The starting design is an antibody Fv set against an NTF2 fold immunity protein from Microbulbifer, or possibly a single domain of it.

Target: MTTTIALLLLVSAPSFASECNRELAKEVGIKAIKSKFPNEHKEHKPFAVAADKQFWFVVPAVVGKYSRGGGAPEAVIEKKSCRVVRVSLAK

Starting design: VH: EVQLVQSGAEVKKPGASVKVSCKASGYTFTDHDMYWVRQAPGQGLEWIGEIDPEDGDTNFNEKFKSRATLTVDTSTSTAYLELSSLRSEDTAVYYCARLLKEPYWGQGTLVTVSS VL: DIQMTQSPSSLSASVGDRVTITCKASQNVNNKLAWFQQKPGKAPKGLIYSASTLQSGVPSRFSGSGSGTDFTLTISSLQPEDFATYYCQQSDSTPYTFGQGTKVEIK

In silico complex, binder last:
């Protein structure tokens, strides 16, 4: 009984941990933006997700809403690893 | 239309706590930070703090940081301010607000602290 | 903390007057300044945000100007419903701070 329960936990954990979907990328990207550019995060909410074949791009949902002190924030997440590869202010 | 509807007036004794609610409607609750501001009788406006409903992250005016707690319930689109160790100086109208771009304010909640 | 200082603290004016209220920040707040109107027993009402952007539904007689540390709210022709207390507020850095208020009274 105990061995079967342990095997079920192992099966469920790897499945969730490995998937880098749009929702996870948005969450990871927003956290990265908020950590590096807290003011730009606050000023450019809400965020949306764009994609190409290799990356997720977390960007402001509404274009053209800038404040003084910086451009719009962007986070780039690699689909393969779900790693944040860049957090920057776009012009 | 954006609305922020607050809980009713409270009367408290010194040393007690109060919890004020603020129910939001007319917008996506998690898209905007919620701010708390108070106004003592005959006085100006004082910022207490803010909460990001998306992750529960908070920032406080240092004056209140040890006594104030901000929370949200995203399932009901409701923000809460709890202020502990009340003193007579805490007698004020407490507002929730959405600030920065087009601001919206709740109607205010009078909290009276008296012995 | 950024201190916001309004001038004057109060003024008396007649209907039809041009009213000017100033707000000074103790350090640069860029354009992150809002103006609010408050009548007794009521919540504040937004007038201006981002220093000069008129909020929806606010009459065009209200205007805001300035950037950095010096800001002005102007009411071009004062109306009976404009007798209130006015506050500026900076949102450039926490804690967000308000001016002490300017009470506009009937002369």
């Amino acid at each position: 009984m105990t061995t079967t329960i342990a095997l079920l936990l192992l099966v469920s954990a790897p499945s969730f941990a490995s998937e880098c979907n749009r929702e996870l990328a948005k969450e990871v990207g927003i956290k990265a933006i908020k950590s590096k550019f807290p003011n730009e995060h606050k000023e450019h909410k809400p965020f949306a997700v764009a994609a190409d074949k290799q990356f997720w791009f977390v960007v402001p949902a509404v274009v053209g809403k800038y404040s003084r002190g910086g451009g719009a924030p962007e986070a780039v997440i690699e689909k393969k690893s779900c790693r944040v590869v860049r957090v920057s202010l776009a012009k | 239309e954006v609305q922020l509807v607050q809980s009713g007036a409270e009367v408290k004794k010194p040393g007690a706590s109060v919890k004020v609610s603020c129910k939001a409607s007319g917008y996506t609750f998690t898209d905007h930070d919620m701010y708390w501001v108070r106004q003592a009788p005959g006085q100006g406006l004082e910022w207490i703090g803010e909460i990001d409903p998306e992750d529960g992250d908070t920032n406080f005016n240092e004056k209140f940081k040890s006594r104030a707690t901000l929370t949200v319930d995203t399932s009901t689109s409701t923000a809460y301010l709890e202020l502990s160790s009340l003193r007579s100086e805490d007698t004020a109208v407490y507002y929730c607000a959405r600030l920065l771009k087009e601001p919206y304010w709740g109607q205010g909640t009078l909290v009276t602290v008296s012995s | 903390d950024i201190q916001m200082t309004q001038s004057p603290s109060s003024l008396s004016a007649s209907v039809g007057d041009r009213v000017t209220i100033t707000c000074k920040a103790s350090q640069n707040v860029n354009n992150k300044l809002a103006w609010f109107q408050q009548k007794p027993g009521k919540a504040p009402k937004g007038l201006i945000y981002s220093a000069s952007t008129l909020q929806s539904g606010v009459p065009s007689r209200f205007s805001g100007s300035g950037s950095g540390t010096d800001f002005t709210l102007t009411i071009s022709s004062l109306q009976p419903e404009d007798f209130a207390t006015y506050y500026c507020q900076q949102s450039d850095s926490t804690p967000y701070t308000f001016g002490q208020g300017t009470k506009v009274e009937i002369k």

Numbering runs sequentially along each chain, not by an antibody scheme. Every structure here is modelled, and every verdict on binding comes from computation rather than measurement.

The heavy chain presents acids to the target's lysines. Heavy Asp52, Asp55 and Asp57 form salt bridges with helical Lys34, while heavy Asp33 and Asp52 reach Lys45 in a loop, beside Pro46, where heavy Asp31 rests. The target's Lys42, also helical, pairs with heavy Glu50, lies against heavy Leu100 and hydrogen-bonds to light Tyr96. Next door the charges are reversed, with light Lys32 meeting the target's Glu43. Each candidate is built from, and compared with, the best design so far, called the parent sequence.

What happens with heavy E50R and D57T together? In CDR-H2, Glu50 pairs with the target's Lys42 and Asp57 with its Lys34. The candidate ranks worse, and its position on the target is uncertain. Removing these acids and pointing a positive charge at a lysine probably costs attraction, though the swaps cannot be judged separately.

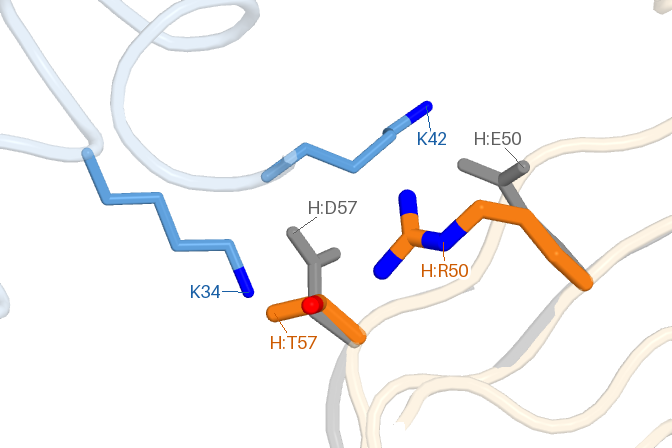
Heavy E50R and D57T are overlaid on the parent's pose near target Lys34 and Lys42, with old side chains gray, new ones orange and target residues blue. Dashes in these pictures mark polar contacts in a single prediction; the description keeps to bonds found in a majority of the models.

How about heavy E50K with L100Y? Both Glu50 and Leu100, in CDR-H3, touch the target's Lys42. Predicted binding is weaker, and no reliable pose emerges. Lysine facing lysine is a plausible cause, but the bulkier tyrosine may contribute.

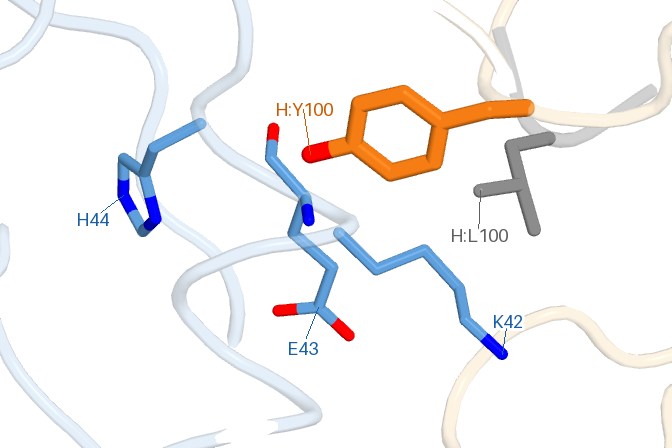
Heavy L100Y is overlaid on the parent's pose beside target Lys42, Glu43 and His44.

What does heavy D57W do? Asp57 lies against the target's Lys34 and forms a salt bridge with it. The swap is predicted to be deleterious, leaving the placement in doubt. Tryptophan has no charge to offer, and this parent may depend on that attraction.

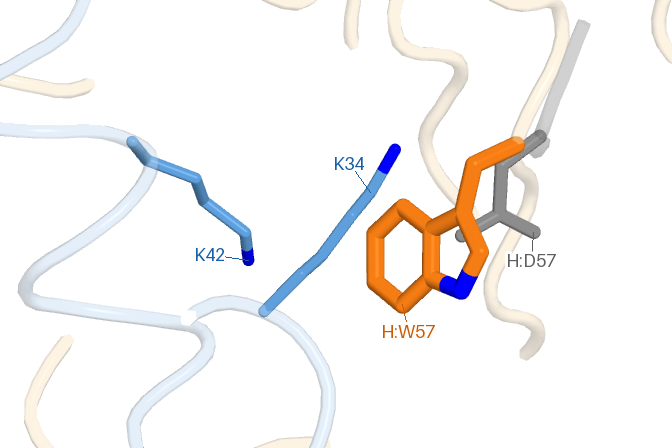
Heavy D57W is shown with target Lys34 and Lys42.

Suppose heavy D57E comes with D31M? Asp57 pairs with the target's Lys34, and Asp31, in CDR-H1, rests on its Pro46. This candidate ranks worse and has no trustworthy pose. Glutamate keeps the charge, so its extra length, the methionine or both may be responsible.

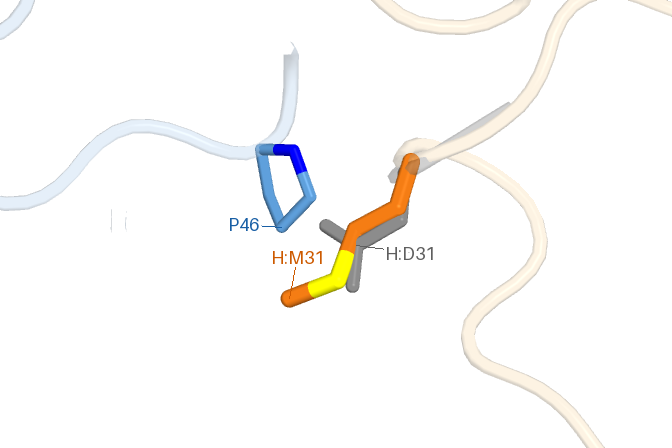
Heavy D31M is shown beside target Pro46.

Where does heavy Y35D lead? Tyr35, in CDR-H1, only grazes the target's Lys42. The ranking is essentially unchanged, and the parent stays. The aspartate makes no lasting contact, probably being too short to reach the lysine.

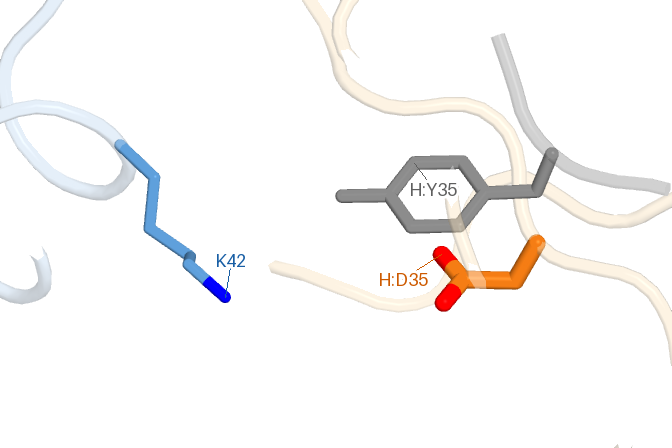
Heavy Y35D is shown with target Lys42.

And light D92N? Asp92, in CDR-L3, brushes the target's Asn39. This swap is predicted to be neutral. Asparagine finds no steady partner, which suggests that the charge here matters little.

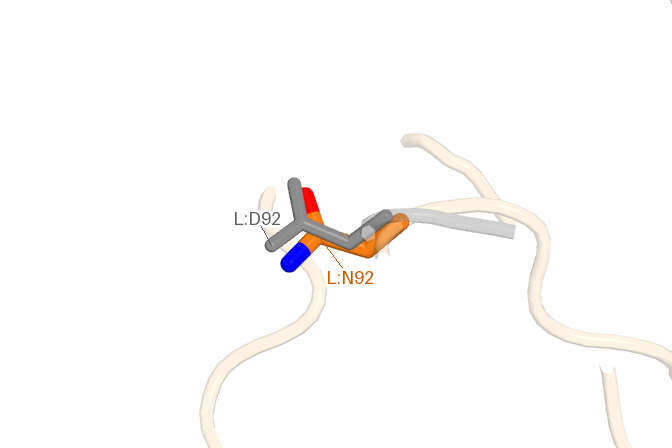
Light D92N is shown, with no target residue close enough to draw.

What if heavy D57P replaces the aspartate that pairs with the target's Lys34? Predicted binding weakens, and the model cannot settle on a pose. Proline removes the charge and may also distort the loop. The starting design appears sensitive to changes at this position.

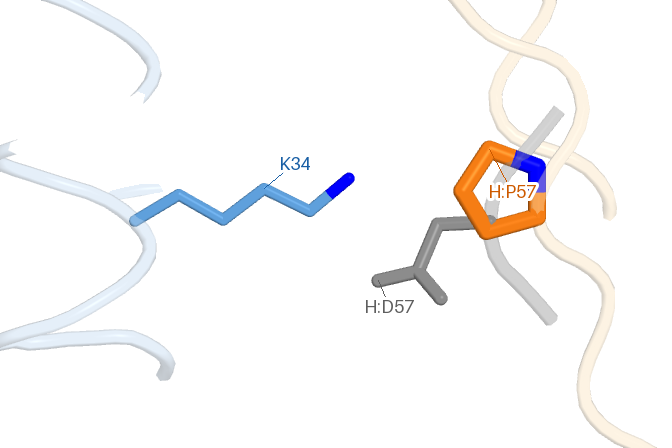
Heavy D57P is shown near target Lys34.

How do heavy D33L and D52S fare together? Asp33, in CDR-H1, pairs with the target's Lys45, and Asp52 with both Lys34 and Lys45. They rank worse, with no dependable placement. Stripping Lys45 of its acidic partners at once is a likely reason, but neither swap is isolated.

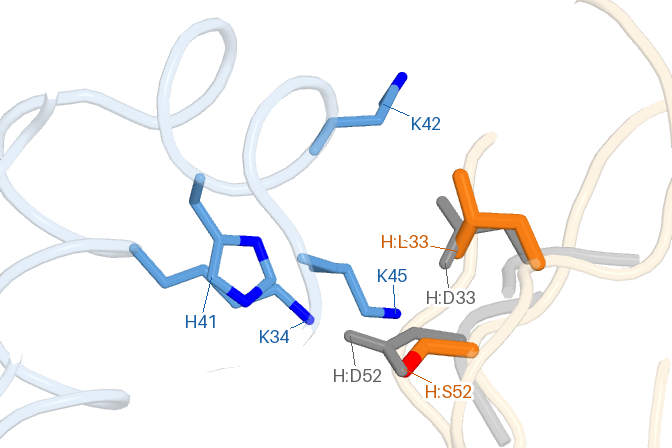
Heavy D33L and D52S are overlaid on the parent's pose among target Lys34, His41, Lys42 and Lys45.

What comes of light K32R? Lys32, in CDR-L1, lies against the target's Glu43 and forms a salt bridge with it. Predicted binding is stronger, and this candidate becomes the parent sequence. Arginine keeps the Glu43 bridge, adds one to Glu40 and rests on Asn39. Its broad guanidinium group seems able to span neighboring acids on the helix, as lysine's compact tip does not.

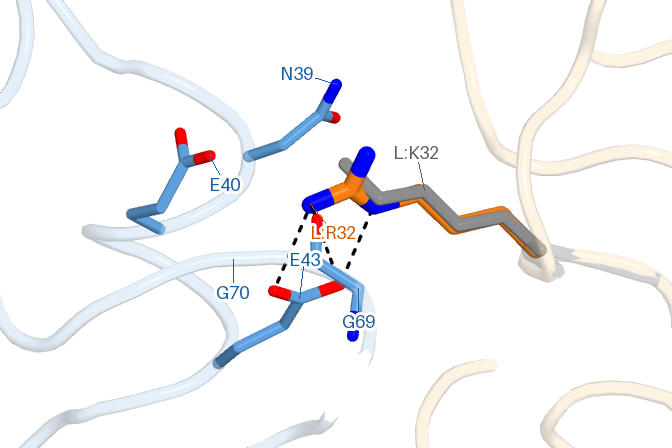
Light K32R is shown with the old binder overlaid on the new pose, near target Asn39, Glu40 and Glu43.

What is the effect of light Y96Q? Tyr96, in CDR-L3, hydrogen-bonds to the target's Lys42. The candidate ranks about level with the parent and is not kept. Glutamine makes no persistent contact, so the bond looks dispensable, perhaps because heavy Glu50 already serves that lysine.

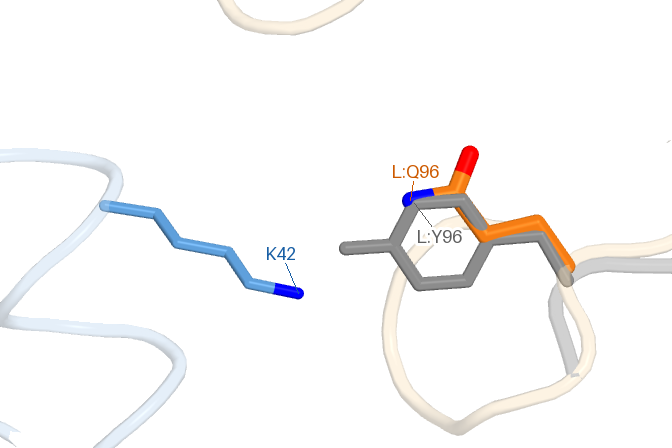
Light Y96Q is shown with target Lys42.

Now what about heavy L100I and K101Q, side by side in CDR-H3? Leu100 touches the target's Lys42, and Lys101 its Glu43. The pair ranks better and is carried forward. Ile100 lies against both Lys42 and Glu43, while Gln101 touches Glu43 and the target's loop residue Tyr66, hydrogen-bonding to the tyrosine's backbone. Elsewhere, heavy Asp33 gains a salt bridge and heavy Tyr35 a hydrogen bond to Lys42, while heavy Asp57 loses its packing against Lys34. A closer-fitting loop may explain the gain, but the credit belongs to the pair.

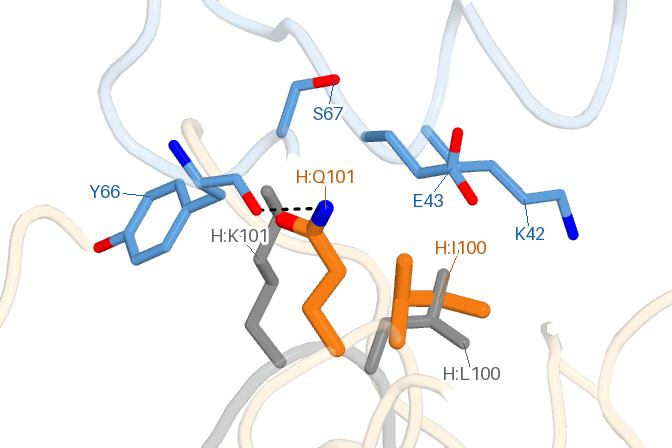
Heavy L100I and K101Q are shown with target Lys42, Glu43, Tyr66 and Ser67.

How does heavy D31Q compare, given that Asp31 rests on the target's Pro46? Predicted binding hardly moves, so the parent stands. Glutamine rests on the same proline, and heavy Asp57 settles back against Lys34. The Pro46 contact apparently needs no charge.

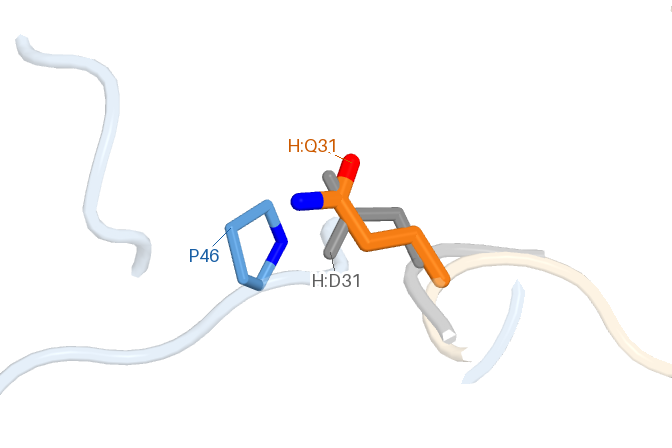
Heavy D31Q is shown beside target Pro46.

What follows from heavy D33Y? Asp33 now forms salt bridges with the target's Lys42 and Lys45. The swap is predicted to be beneficial and joins the parent sequence. Tyrosine hydrogen-bonds to the target's His41 and nestles against His41, Lys42 and Lys45. Heavy Glu54 picks up a salt bridge with Lys45 and the backbone of heavy Thr30 hydrogen-bonds to it, although heavy Tyr35 loses its bond to Lys42. The ring probably covers the lysines' hydrocarbon stems while nearby acids satisfy their charges. The earlier leucine here had no hydroxyl and came with the loss of Asp52.

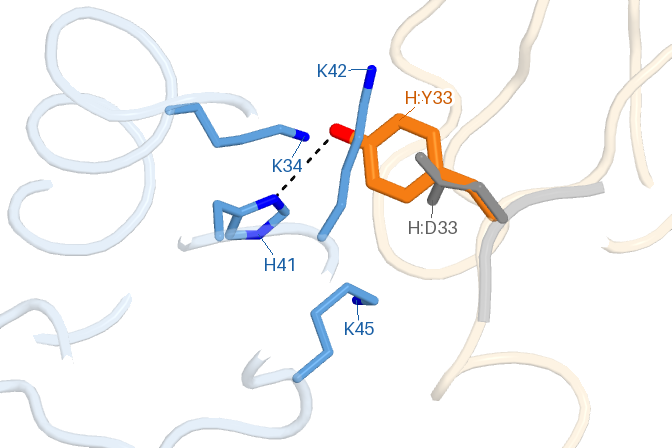
Heavy D33Y is shown among target Lys34, His41, Lys42 and Lys45.

What does this parent make of heavy D57I? Asp57 packs against the target's Lys34 and pairs with its charge. The ranking stays about the same, and the swap is not adopted. Isoleucine only skims Lys34. Earlier candidates altering this position all ranked worse, so either isoleucine suits it better or the contacts gained since have made the salt bridge less necessary.

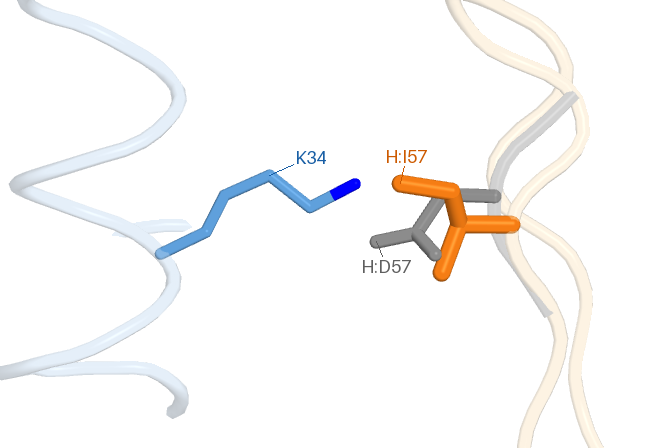
Heavy D57I is shown near target Lys34.

And heavy D55Y, at another CDR-H2 aspartate paired with the target's Lys34? It is predicted to be neutral, leaving the parent in place. Tyrosine leans on the target's Ile30, and heavy Glu54 gains a salt bridge with its Lys26. These helical contacts may roughly offset the lost bridge.

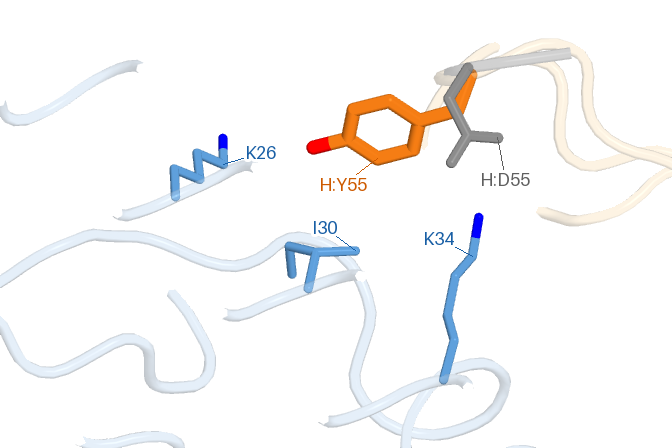
Heavy D55Y is shown with target Lys26, Ile30 and Lys34.

How do heavy H32F and I100F work out? His32, in CDR-H1, has only a glancing contact with the target's Lys45, whereas Ile100 lies against Lys42 and Glu43. The candidate ranks worse. Phe32 remains marginal, Phe100 keeps only Lys42, and heavy Gln101 also comes away from Glu43. The ring at 100 may be unsettling CDR-H3, though a cost from Phe32 cannot be excluded.

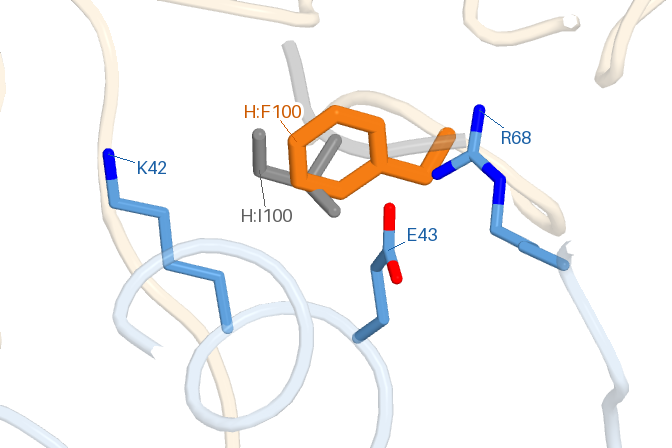
Heavy I100F is shown with target Lys42, Glu43 and Arg68.

What happens when heavy Y35V accompanies light R32K? Tyr35 is at the fringe of the target's Lys42, and Arg32 engages Asn39, Glu40 and Glu43. Predicted binding is weaker. Valine makes no regular contact, lysine retains only Glu43, and heavy Gln101 slips off Glu43. The return to lysine is the likelier cause, since K32R helped alone and Y35D was neutral.

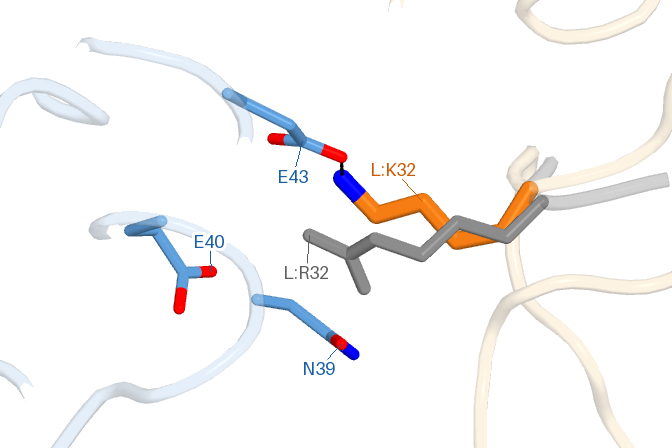
Light R32K is shown with target Asn39, Glu40 and Glu43.

What about heavy D55E with I100Y? Asp55 pairs with the target's Lys34, and Ile100 touches its Lys42 and Glu43. This candidate ranks far worse. Yet Glu55 bridges to both Lys31 and Lys34 of the target, and Tyr100 still touches Lys42 and Glu43, although heavy Gln101 loses Glu43. The contacts do not explain so large a drop. Every candidate with a ring at 100 has ranked worse, hinting at crowding, but each carries a second swap.

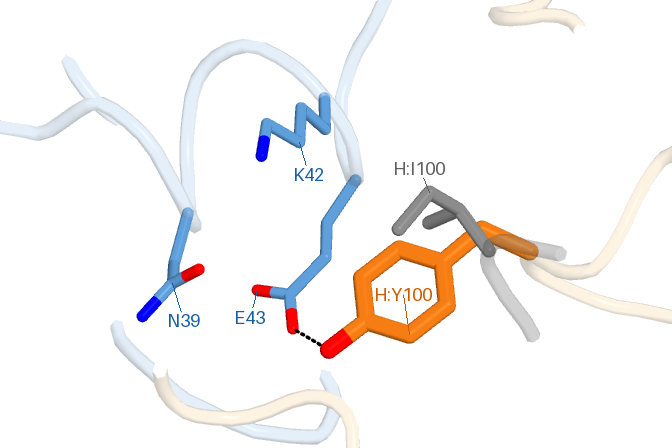
Heavy I100Y is shown with target Asn39, Lys42 and Glu43.

The best design overall combines light K32R with heavy D33Y, L100I and K101Q. It ranks far better than the start, and its interface is predicted with confidence.

Final design: VH: EVQLVQSGAEVKKPGASVKVSCKASGYTFTDHYMYWVRQAPGQGLEWIGEIDPEDGDTNFNEKFKSRATLTVDTSTSTAYLELSSLRSEDTAVYYCARLIQEPYWGQGTLVTVSS VL: DIQMTQSPSSLSASVGDRVTITCKASQNVNNRLAWFQQKPGKAPKGLIYSASTLQSGVPSRFSGSGSGTDFTLTISSLQPEDFATYYCQQSDSTPYTFGQGTKVEIK

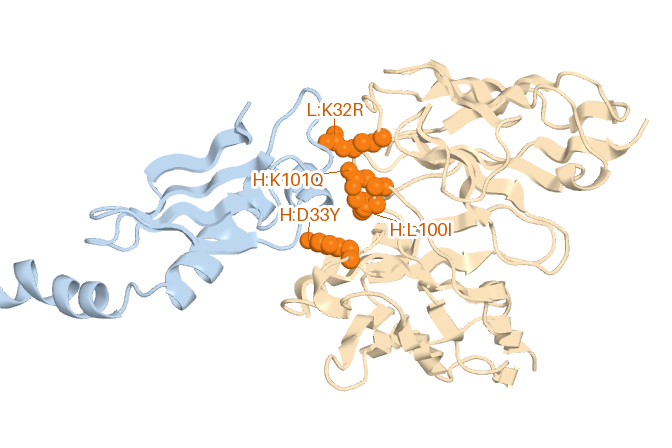
The whole final complex has the target in pale blue, the binder in pale orange and the side chains that differ from the start as orange spheres.

So what does this target want? The predictions favor acids facing its lysines: heavy Glu50 at Lys42, Asp52 between Lys34 and Lys45, and Glu54 at Lys45, with Asp55 and Asp57 supporting Lys34. Among those acids they favor tyrosine at heavy 33, bonding to His41 and covering the lysine stems. For the acidic patch of Glu40 and Glu43 they favor arginine at light 32. In CDR-H3 they favor compact, branched Ile100 together with neutral, polar Gln101, which reaches the target's Tyr66.

Heavy 31 and 35 and light 92 and 96 each tolerate the single swap tried, as do heavy 55 and 57 in the improved design. The predictions disfavor tryptophan or proline at heavy 57 in the starting design and lysine in place of light Arg32. On the less certain evidence of paired swaps, they also argue against positive charge at heavy 50, aromatic rings at heavy 100, and removing the acids at heavy 33 and 52 together.